# Mutating a nanobody against Replication factor A protein 3

The target, Replication factor A protein 3: MSSSRYVTKQISEVAPTDSRVSIIGNVVKTDENSFVLDDGTGKIEVTSDIQVEMNKLIRIFCSVVDEKLKADIIQDVNELDLNLFKKVKELYNKAGV

The starting nanobody, numbered sequentially along its chain: QVQLVETGGGLVQTGGSLRLSCKASGRTSSTYDMGWFRQAPGKERDFVAKISTTGGRTTYADSVKGRFTISRDNASNMVYLLMNNLKPEDTAVYYCAAATVRFSGGTEEDGYDYWGQGTQVTVSS

Backbone model:
């Protein structure tokens, strides 16, 4: 049995053909069964059975099914994740038009 | 910055057909879910149809199911609305819209950030 690993991506890089992705972003909207993350490169809707706090920075591990993201794991960010998030955001802003 | 331009509107008789086109320029339309909305005189802008980035998922307002078909051609950055069996109630300005929240299931207009200028569709008896 092959195992699937989560690939860390910026929101702008997530494709419908991905299978498992990891994203770090701020919660900018919450609904009963979903929330929206913003990582500075884009915004994406995530289906979740678990409630998240508005404005919190989180790391999620998602499955992509039928062009929807479903949260498998939701984690608080640690110092390394925060530094990575800042670096990616800075690079995106400098390279972005 | 995405610019959207609708074409294909016009006058058509009841029972007729019309195909609207939406050309996206700037960033590719393949990164956005795309939708069509319409606004009749004196009414709010209403959802008509939406299509996912790949075209694999479509959603229709109940009033147009079975009559309208949304499609897209990502190679040409085009989105289409084929409208069959048109009725006077379909008379409206039709707007193409792009949703910047990716992978969204929502059909409300506040989920769409980029809008075209609209194209008039008039269905006569």
């Amino acid at each position: 049995m092959s195992s699937s690993r989560y690939v860390t991506k910026q929101i702008s890089e997530v494709a419908p053909t991905d299978s498992r992705v990891s994203i770090i972003g701020n919660v900018v909207k919450t609904d009963e069964n979903s929330f929206v993350l913003d990582d500075g490169t884009g915004k994406i809707e995530v289906t979740s059975d678990i409630q998240v706090e508005m404005n919190k920075l989180i790391r999620i591990f998602c499955s992509v099914v039928d062009e929807k993201l479903k949260a498998d794991i939701i984690q608080d960010v640690n110092e390394l994740d925060l530094n990575l998030f800042k670096k990616v955001k800075e690079l995106y802003n400098k390279a972005g038009v | 910055q995405v610019q959207l331009v609708e074409t294909g509107g016009g006058l058509v008789q009841t029972g007729g057909s019309l195909r609207l086109s939406c050309k996206a320029s700037g960033r590719t339309s393949s990164t956005y879910d795309m939708g069509w909305f319409r606004q009749a005189p004196g009414k709010e802008r209403d959802f008509v149809a939406k299509i996912s980035t790949t075209g694999g998922r479509t959603t229709y307002a109940d009033s147009v199911k079975g009559r309208f078909t949304i499609s897209r051609d990502n190679a040409s950055n085009m989105v289409y609305l084929l409208m069959n069996n048109l009725k006077p109630e379909d008379t409206a300005v039709y707007y193409c819209a792009a949703a910047t929240v990716r992978f969204s299931g929502g059909t409300e207009e506040d989920g769409y950030d980029y809008w075209g200028q609209g194209t008039q569709v008039t269905v006569s008896s």

Every structure and outcome described here came from computation, not from measurement.

## Step 1: Ser105 and Ala111

The binder received serine in place of Gly105 and alanine in place of Gly111, both in CDR3. The Gly105 backbone had hydrogen-bonded to target Glu45, while Gly111 had no lasting contact. Predicted affinity was about level with the start.

Ser105 kept the backbone bond and added a side-chain bond to the same glutamate, without evident benefit. The starting design remained the running best.

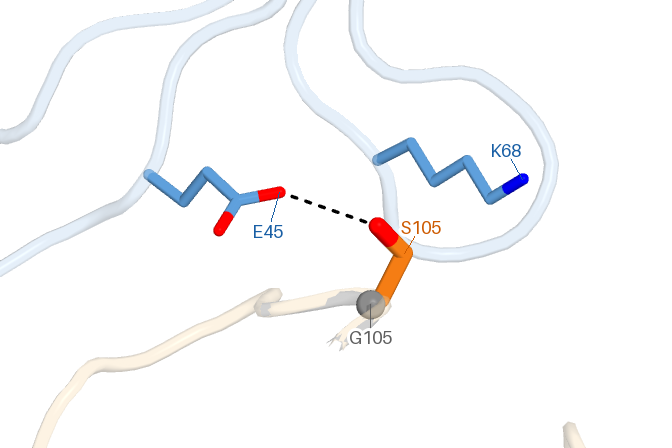
Serine (orange) in place of Gly105 (gray), with target Glu45 and Lys68 (blue). These views use one predicted model apiece and draw its polar contacts as dashes; the description keeps to bonds found in a majority of the models.

## Step 2: Val102, Lys103 and Lys104

Consider valine in place of Arg102 and lysine in place of both Phe103 and Ser104. In CDR3, Arg102 had hydrogen-bonded to the backbone of target Ile11 and Val14, Phe103 had nestled among target Val14, Pro16, Ile44 and Glu67 to Leu69, and Ser104 had bonded to target Glu45. The combination greatly worsened predicted binding.

No reliable binding arrangement emerged. Putting a charge into the phenylalanine's largely nonpolar site may have contributed.

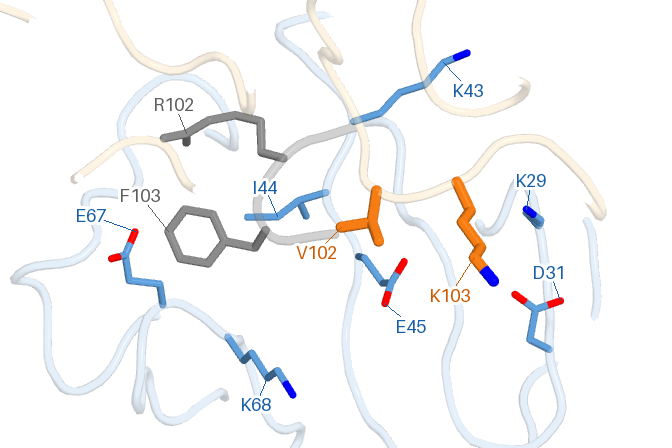
Valine in place of Arg102 and lysine in place of Phe103, overlaid on the earlier pose near target Lys43, Ile44, Glu45 and Glu67.

## Step 3: Pro102 and Asn104

The binder was changed by proline in place of Arg102 and asparagine in place of Ser104. Arg102 had also paired its backbone with that of target Lys43 and Glu45, the latter being Ser104's partner. What followed was a large predicted impairment.

The variant could not be placed with confidence. Proline lacks a backbone amide hydrogen, so it plausibly disrupted this strand-like pairing.

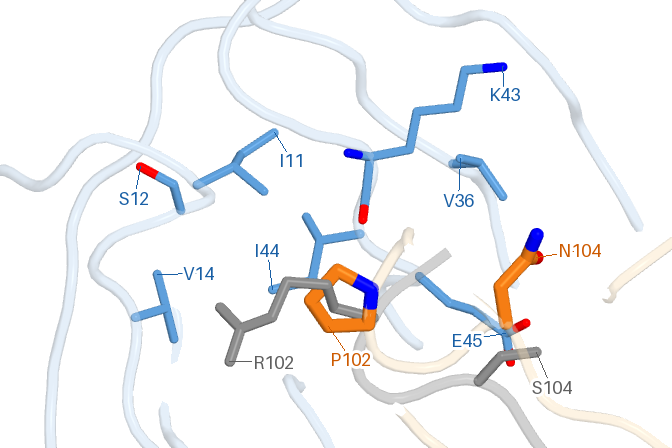
Proline in place of Arg102 and asparagine in place of Ser104, overlaid on the earlier pose near target Ile11, Val14, Lys43 and Glu45.

## Step 4: Gln52, Tyr101 and Val103

Next came glutamine in place of Ser52, tyrosine in place of Val101 and valine in place of Phe103. Ser52, in CDR2, had hydrogen-bonded to target Glu67, which Phe103 also touched, and Val101 had rested on target Val36, Lys43, Ile44 and Glu45. If tested, this variant would be expected to fall far behind the running best.

Its position on the target was uncertain. Tyrosine may have been too large for its site, or valine too small to replace a ring.

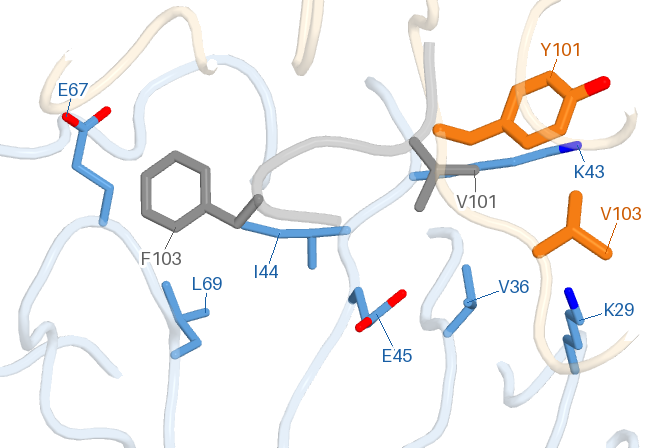
Valine in place of Phe103 and tyrosine in place of Val101, overlaid on the earlier pose near target Val36, Ile44 and Leu69.

## Step 5: Lys57 and Trp101

This variant had lysine in place of Arg57, a CDR2 residue lying against target Asp66 and Glu67, and tryptophan in place of Val101, beside target Val36. Predicted affinity showed a large loss.

No dependable complex was found. As with tyrosine, a bulky ring at binder position 101 may not have fitted against the target's strands.

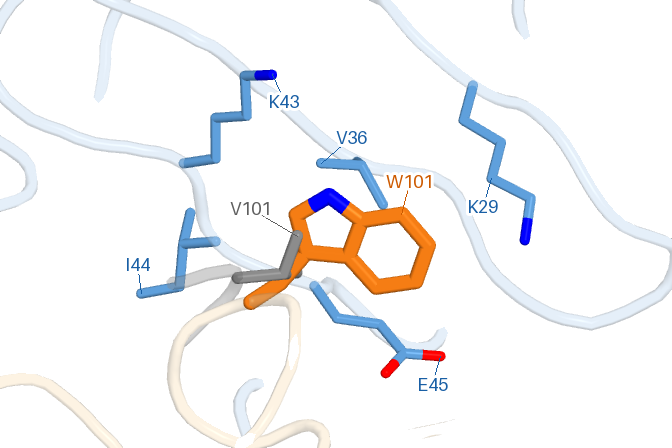
Tryptophan in place of Val101, with target Val36, Lys43, Ile44 and Glu45.

## Step 6: Arg55 and Ala102

Take arginine in place of Gly55, which had no stable contact, and alanine in place of Arg102, which had reached target Ile11 and Val14. This pair worsened predicted binding.

Arg55 met target Pro16, and Ala102 preserved the backbone pairing, but Ser104 stopped packing against target Glu45. The bonds to target Ile11 and Val14 also vanished, a likely cost, since a methyl group cannot replace arginine's long hydrogen-bond donor.

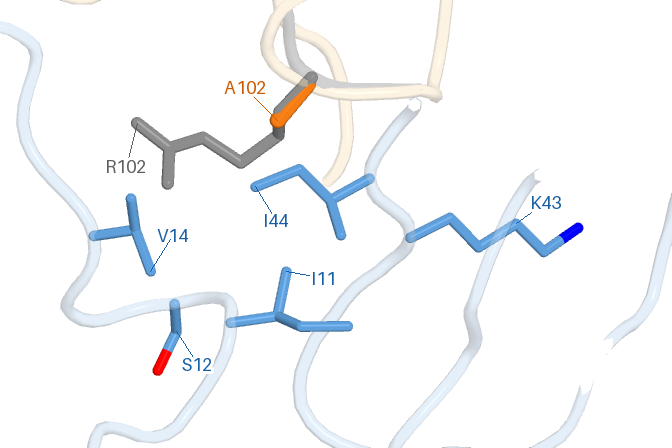
Alanine in place of Arg102, with target Ile11, Val14, Lys43 and Ile44.

## Step 7: Asn52, Ser57 and His102

The binder took asparagine in place of Ser52, serine in place of Arg57 and histidine in place of Arg102. The first two had contacted target Glu67, and the third the target's backbone. The predicted consequence was impaired binding.

Ser57 bonded to target Glu67, but Asn52 did not, and Ser104 lost its bond to target Glu45. His102 touched target Ile11 without reproducing arginine's side-chain bonds, suggesting that packing there was insufficient.

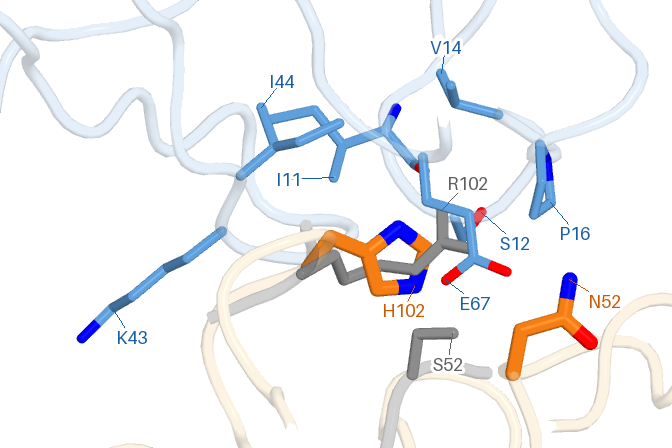
Histidine in place of Arg102 and asparagine in place of Ser52, with target Ile11, Val14, Pro16 and Glu67.

## Step 8: Arg52 and Ser55

CDR2 received arginine in place of Ser52, a partner of target Glu67, and serine in place of Gly55, which had no steady partner. In a test, this variant would be expected to come out ahead of the running best.

Arg52 formed a salt bridge with target Glu67, and Ser55 hydrogen-bonded to it. Elsewhere, binder Arg102 settled against target Ile11, and binder Asp110 formed a salt bridge with target Lys29. Better pairing with the acidic loop probably helped, though neither mutation was tried alone. Both were carried forward.

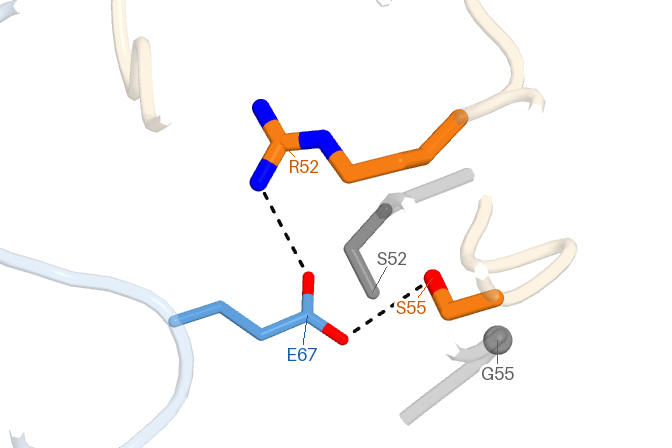
Arginine in place of Ser52 and serine in place of Gly55, with target Glu67.

## Step 9: Pro100, Tyr103 and Ile111

This step put proline in place of Thr100, tyrosine in place of Phe103 and isoleucine in place of Gly111. Thr100 and Gly111 had only grazed target Lys43 and Lys29, respectively, while Phe103's site now included target Ala15. Predicted affinity dropped steeply.

With no trustworthy pose, contacts could not say whether a distorted loop or the added hydroxyl was responsible.

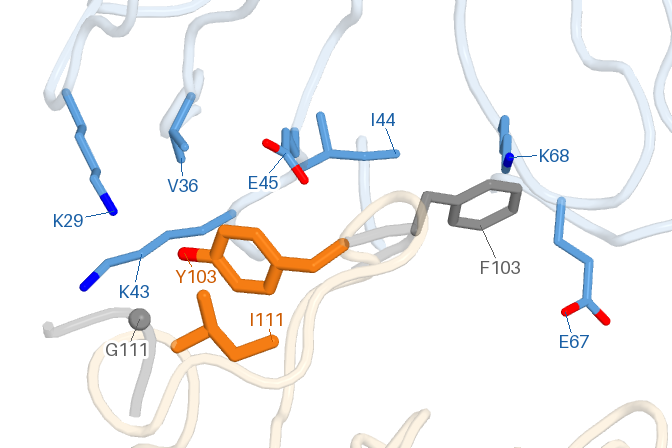
Tyrosine in place of Phe103 and isoleucine in place of Gly111, with target Lys29, Ile44 and Glu67.

## Step 10: Gln52, Ser102 and Tyr103

Consider glutamine in place of Arg52, serine in place of Arg102 and tyrosine in place of Phe103, whose target partners had included Glu67, Ile11 and Leu69, respectively. Together they made predicted binding much worse.

The modelling settled on no clear arrangement. Losing both arginines presumably removed the salt bridge and the reach toward the target's backbone.

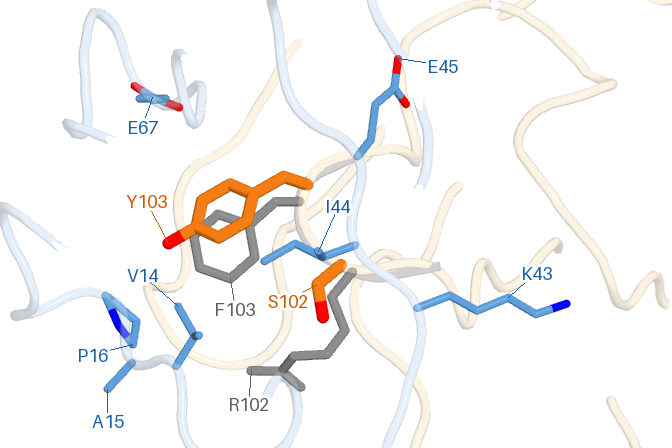
Tyrosine in place of Phe103 and serine in place of Arg102, with target Val14, Pro16, Ile44 and Glu67.

## Step 11: Tyr55 and Tyr103

The binder was given tyrosine in place of both Ser55, which had bonded to target Glu67, and Phe103, which had lain along target Val14 to Pro16. A severe impairment of binding was predicted.

Tyr55 traded the hydrogen bond for contact with target Pro16, while Tyr103 lost touch with target Ala15 and Pro16. The site may have accommodated a hydroxyl poorly, although Tyr55 could share the blame.

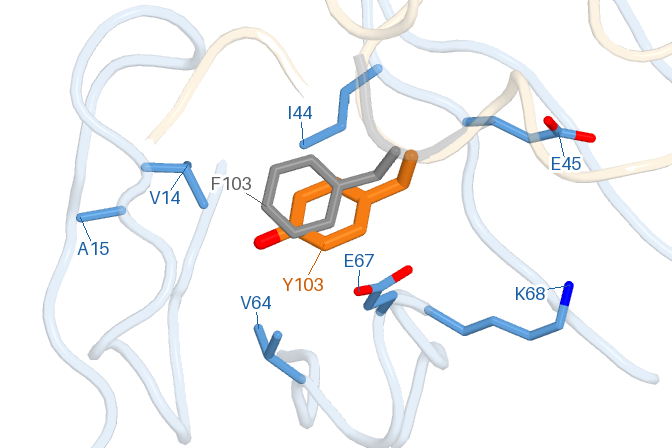
Tyrosine in place of Phe103, with target Val14, Ala15, Ile44 and Val64.

## Step 12: Phe55 and Gly102

Here the mutations were phenylalanine in place of Ser55 and glycine in place of Arg102. The serine had bonded to target Glu67, and the arginine to target Ile11 and Val14. If made, this variant would be expected to trail the running best by far.

No convincing pose remained. Both mutations removed hydrogen-bonding side chains, and glycine may also have loosened CDR3.

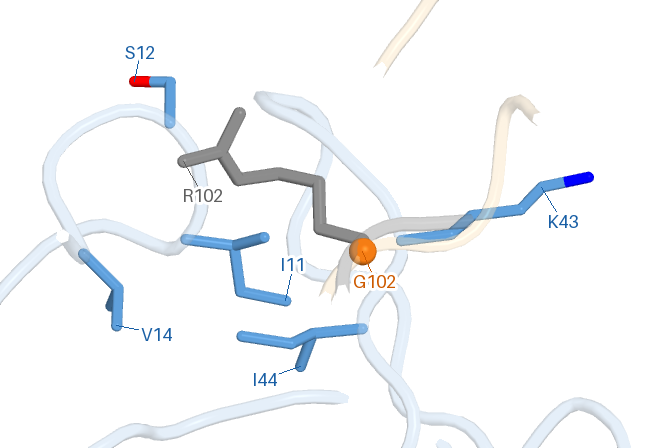
Glycine in place of Arg102, with target Ile11, Ser12 and Val14.

## Step 13: Lys57 and Pro108

This variant carried lysine in place of Arg57, by now salt-bridged to target Asp66, and proline in place of Glu108, which had no persistent contact. The result was a large loss of predicted affinity.

Neither new residue engaged the target. Binder Asp110 lost its bridge to target Lys29, and binder Ser104 its packing against target Glu45. Lysine kept the charge but perhaps lacked arginine's reach, and proline may have reshaped CDR3.

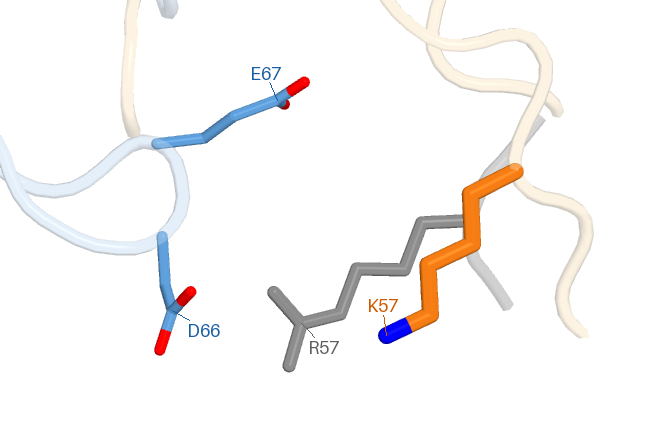
Lysine in place of Arg57, with target Asp66 and Glu67.

## Step 14: Thr101 and Ala106

Take threonine in place of Val101, which had sat on target Val36 and Lys43 to Glu45, and alanine in place of Gly106, which had brushed target Glu45. This pair improved predicted binding.

Both positions kept their contacts, and binder Arg102 gained packing against target Ser12. Threonine retains valine's branched shape and alanine restricts the backbone, so the loop may have seated better, but the contacts did not settle the cause. Both mutations joined the running best.

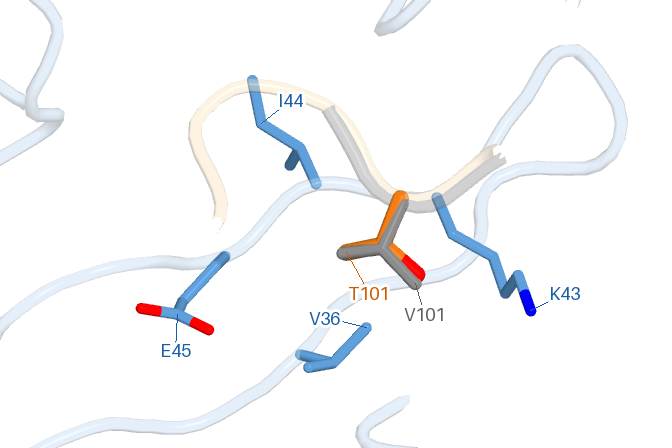
Threonine in place of Val101, with target Val36, Lys43, Ile44 and Glu45.

## Step 15: Ile31, Asp99 and Ser105

The binder was changed by isoleucine in place of Thr31 in CDR1, aspartate in place of Ala99 and serine in place of Gly105. Only Gly105 had a steady contact, its backbone bond to target Glu45. What followed was a predicted enhancement.

Ser105 added a side-chain bond to that glutamate, and Phe103 reached target Val64. However, Ser55 lost its bond to target Glu67, and Ser104 largely let go of target Glu45. Ile31 and Asp99 made no steady contact, and Ser105 had brought no gain alongside Ala111 in step 1, so the cause remained unclear. All three were kept.

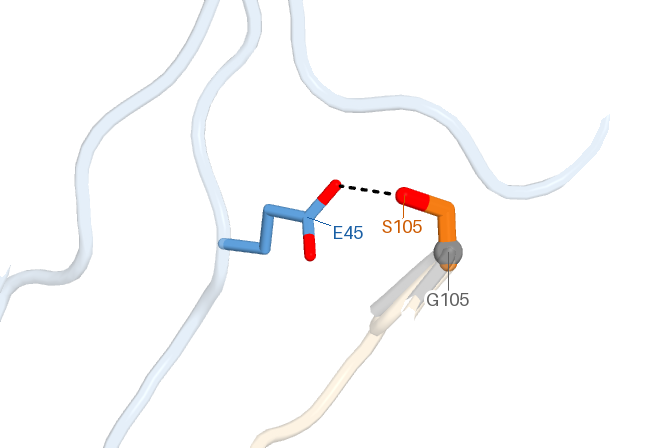
Serine in place of Gly105, with target Glu45.

## Step 16: Val100, Gly102 and Val103

This step placed valine in place of Thr100, glycine in place of Arg102 and valine in place of Phe103. Thr100 had skimmed target Lys43, whereas the other two had broad contacts around target Val14 and Ile44. If tested, the variant would be expected to finish far behind the running best.

It had no reliable pose, probably because the loop's large anchoring side chains were gone.

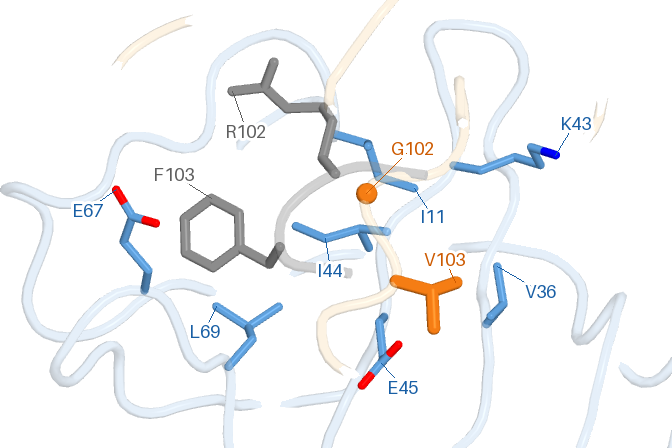
Valine in place of Phe103 and glycine in place of Arg102, overlaid on the earlier pose near target Ile11, Ile44 and Leu69.

## Step 17: Phe32, Leu103 and Asn104

The variant had phenylalanine in place of Tyr32, leucine in place of Phe103 and asparagine in place of Ser104. Tyr32 and Ser104 had lightly touched target Glu67 and Glu45, respectively, while Phe103 had filled its nonpolar site. Predicted affinity fell sharply.

The complex could not be modelled confidently. Leucine is nonpolar too, so the flat ring's shape may have mattered, though the other mutations could not be excluded.

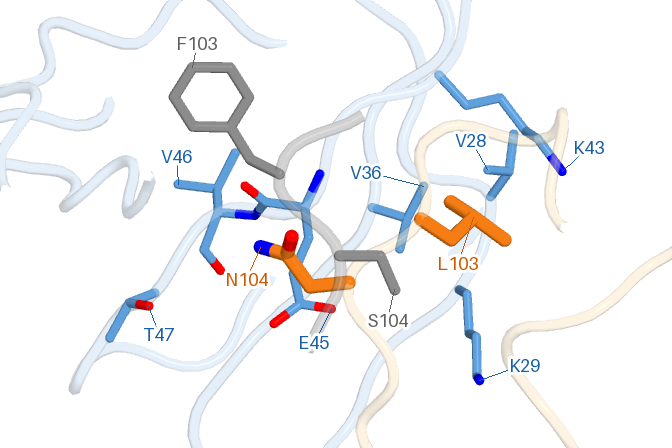
Leucine in place of Phe103 and asparagine in place of Ser104, overlaid on the earlier pose near target Val36, Lys43 and Glu45.

## Step 18: Ala55, Ile101 and Thr106

Consider alanine in place of Ser55, isoleucine in place of Thr101 and threonine in place of Ala106. Thr101 had rested on the target's strands, while Ser55 and Ala106 had only grazed target Glu67 and Glu45, respectively. These mutations greatly worsened predicted binding.

Their own contacts persisted, and binder Ser104 regained its bond to target Glu45. However, binder Phe103 lost target Val64, and binder Asp113 lost a salt bridge with target Lys43. Extra bulk may have nudged CDR3 out of position.

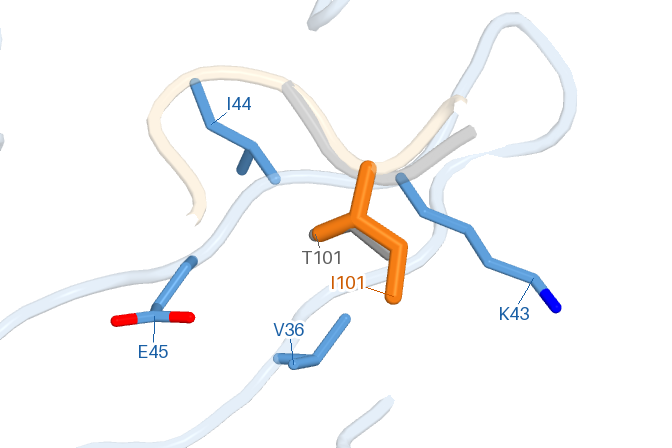
Isoleucine in place of Thr101, with target Val36, Lys43, Ile44 and Glu45.

## Step 19: Lys57, Ser101 and Leu105

The binder received lysine in place of Arg57, serine in place of Thr101 and leucine in place of Ser105. These had engaged the target at Asp66, the strand surface around Val36, and Glu45, respectively. Impaired binding was predicted to follow.

Lys57 lost the salt bridge, and Ser101 kept only faint contact. Leu105 retained the backbone bond but exchanged the side-chain bond for packing against target Lys68. The losses apparently outweighed a restored bond from binder Ser104 to target Glu45.

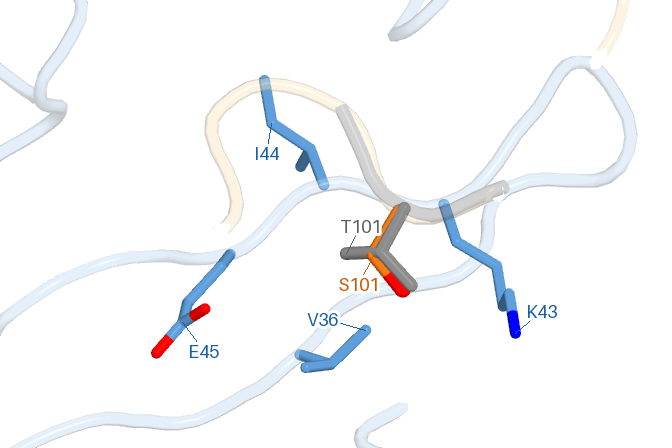
Serine in place of Thr101, with target Val36, Lys43, Ile44 and Glu45.

## The resulting design

The best design overall came from step 15 and was predicted to bind far better than the start. It carried Arg52 and Ser55 from step 8, Thr101 and Ala106 from step 14, and Ile31, Asp99 and Ser105 from step 15.

Its sequence: QVQLVETGGGLVQTGGSLRLSCKASGRTSSIYDMGWFRQAPGKERDFVAKIRTTSGRTTYADSVKGRFTISRDNASNMVYLLMNNLKPEDTAVYYCAADTTRFSSATEEDGYDYWGQGTQVTVSS

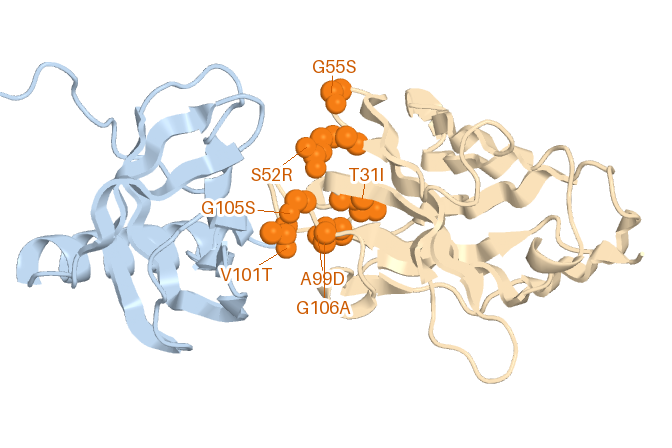
The final complex, with the target pale blue, the binder pale orange and side chains that differ from the start as orange spheres.

## What this target wants from a binder

The predictions favored a CDR3 built around binder positions 101 to 103. Position 101 suited a small branched residue, threonine or valine, against the target's strands. Position 102 suited arginine, bonding to the backbone of target Ile11 and Val14 while its own backbone paired with target Lys43 and Glu45. Position 103 suited phenylalanine, among target Val14, Pro16, Ile44, Val64 and Leu69.

Around this core, they favored complementary charges: binder Arg52 and Arg57 facing target Glu67 and Asp66, and binder Asp110 and Asp113 facing target Lys29 and Lys43. A binder serine at 104 or 105 supplied a hydrogen bond to target Glu45.

They disfavored every variant that replaced binder Arg102, Phe103 or Arg57, even conservatively, that enlarged or shrank residue 101, or that put proline into CDR3. Because mutations always came in groups, these preferences were inferred from recurring patterns and were not isolated effects.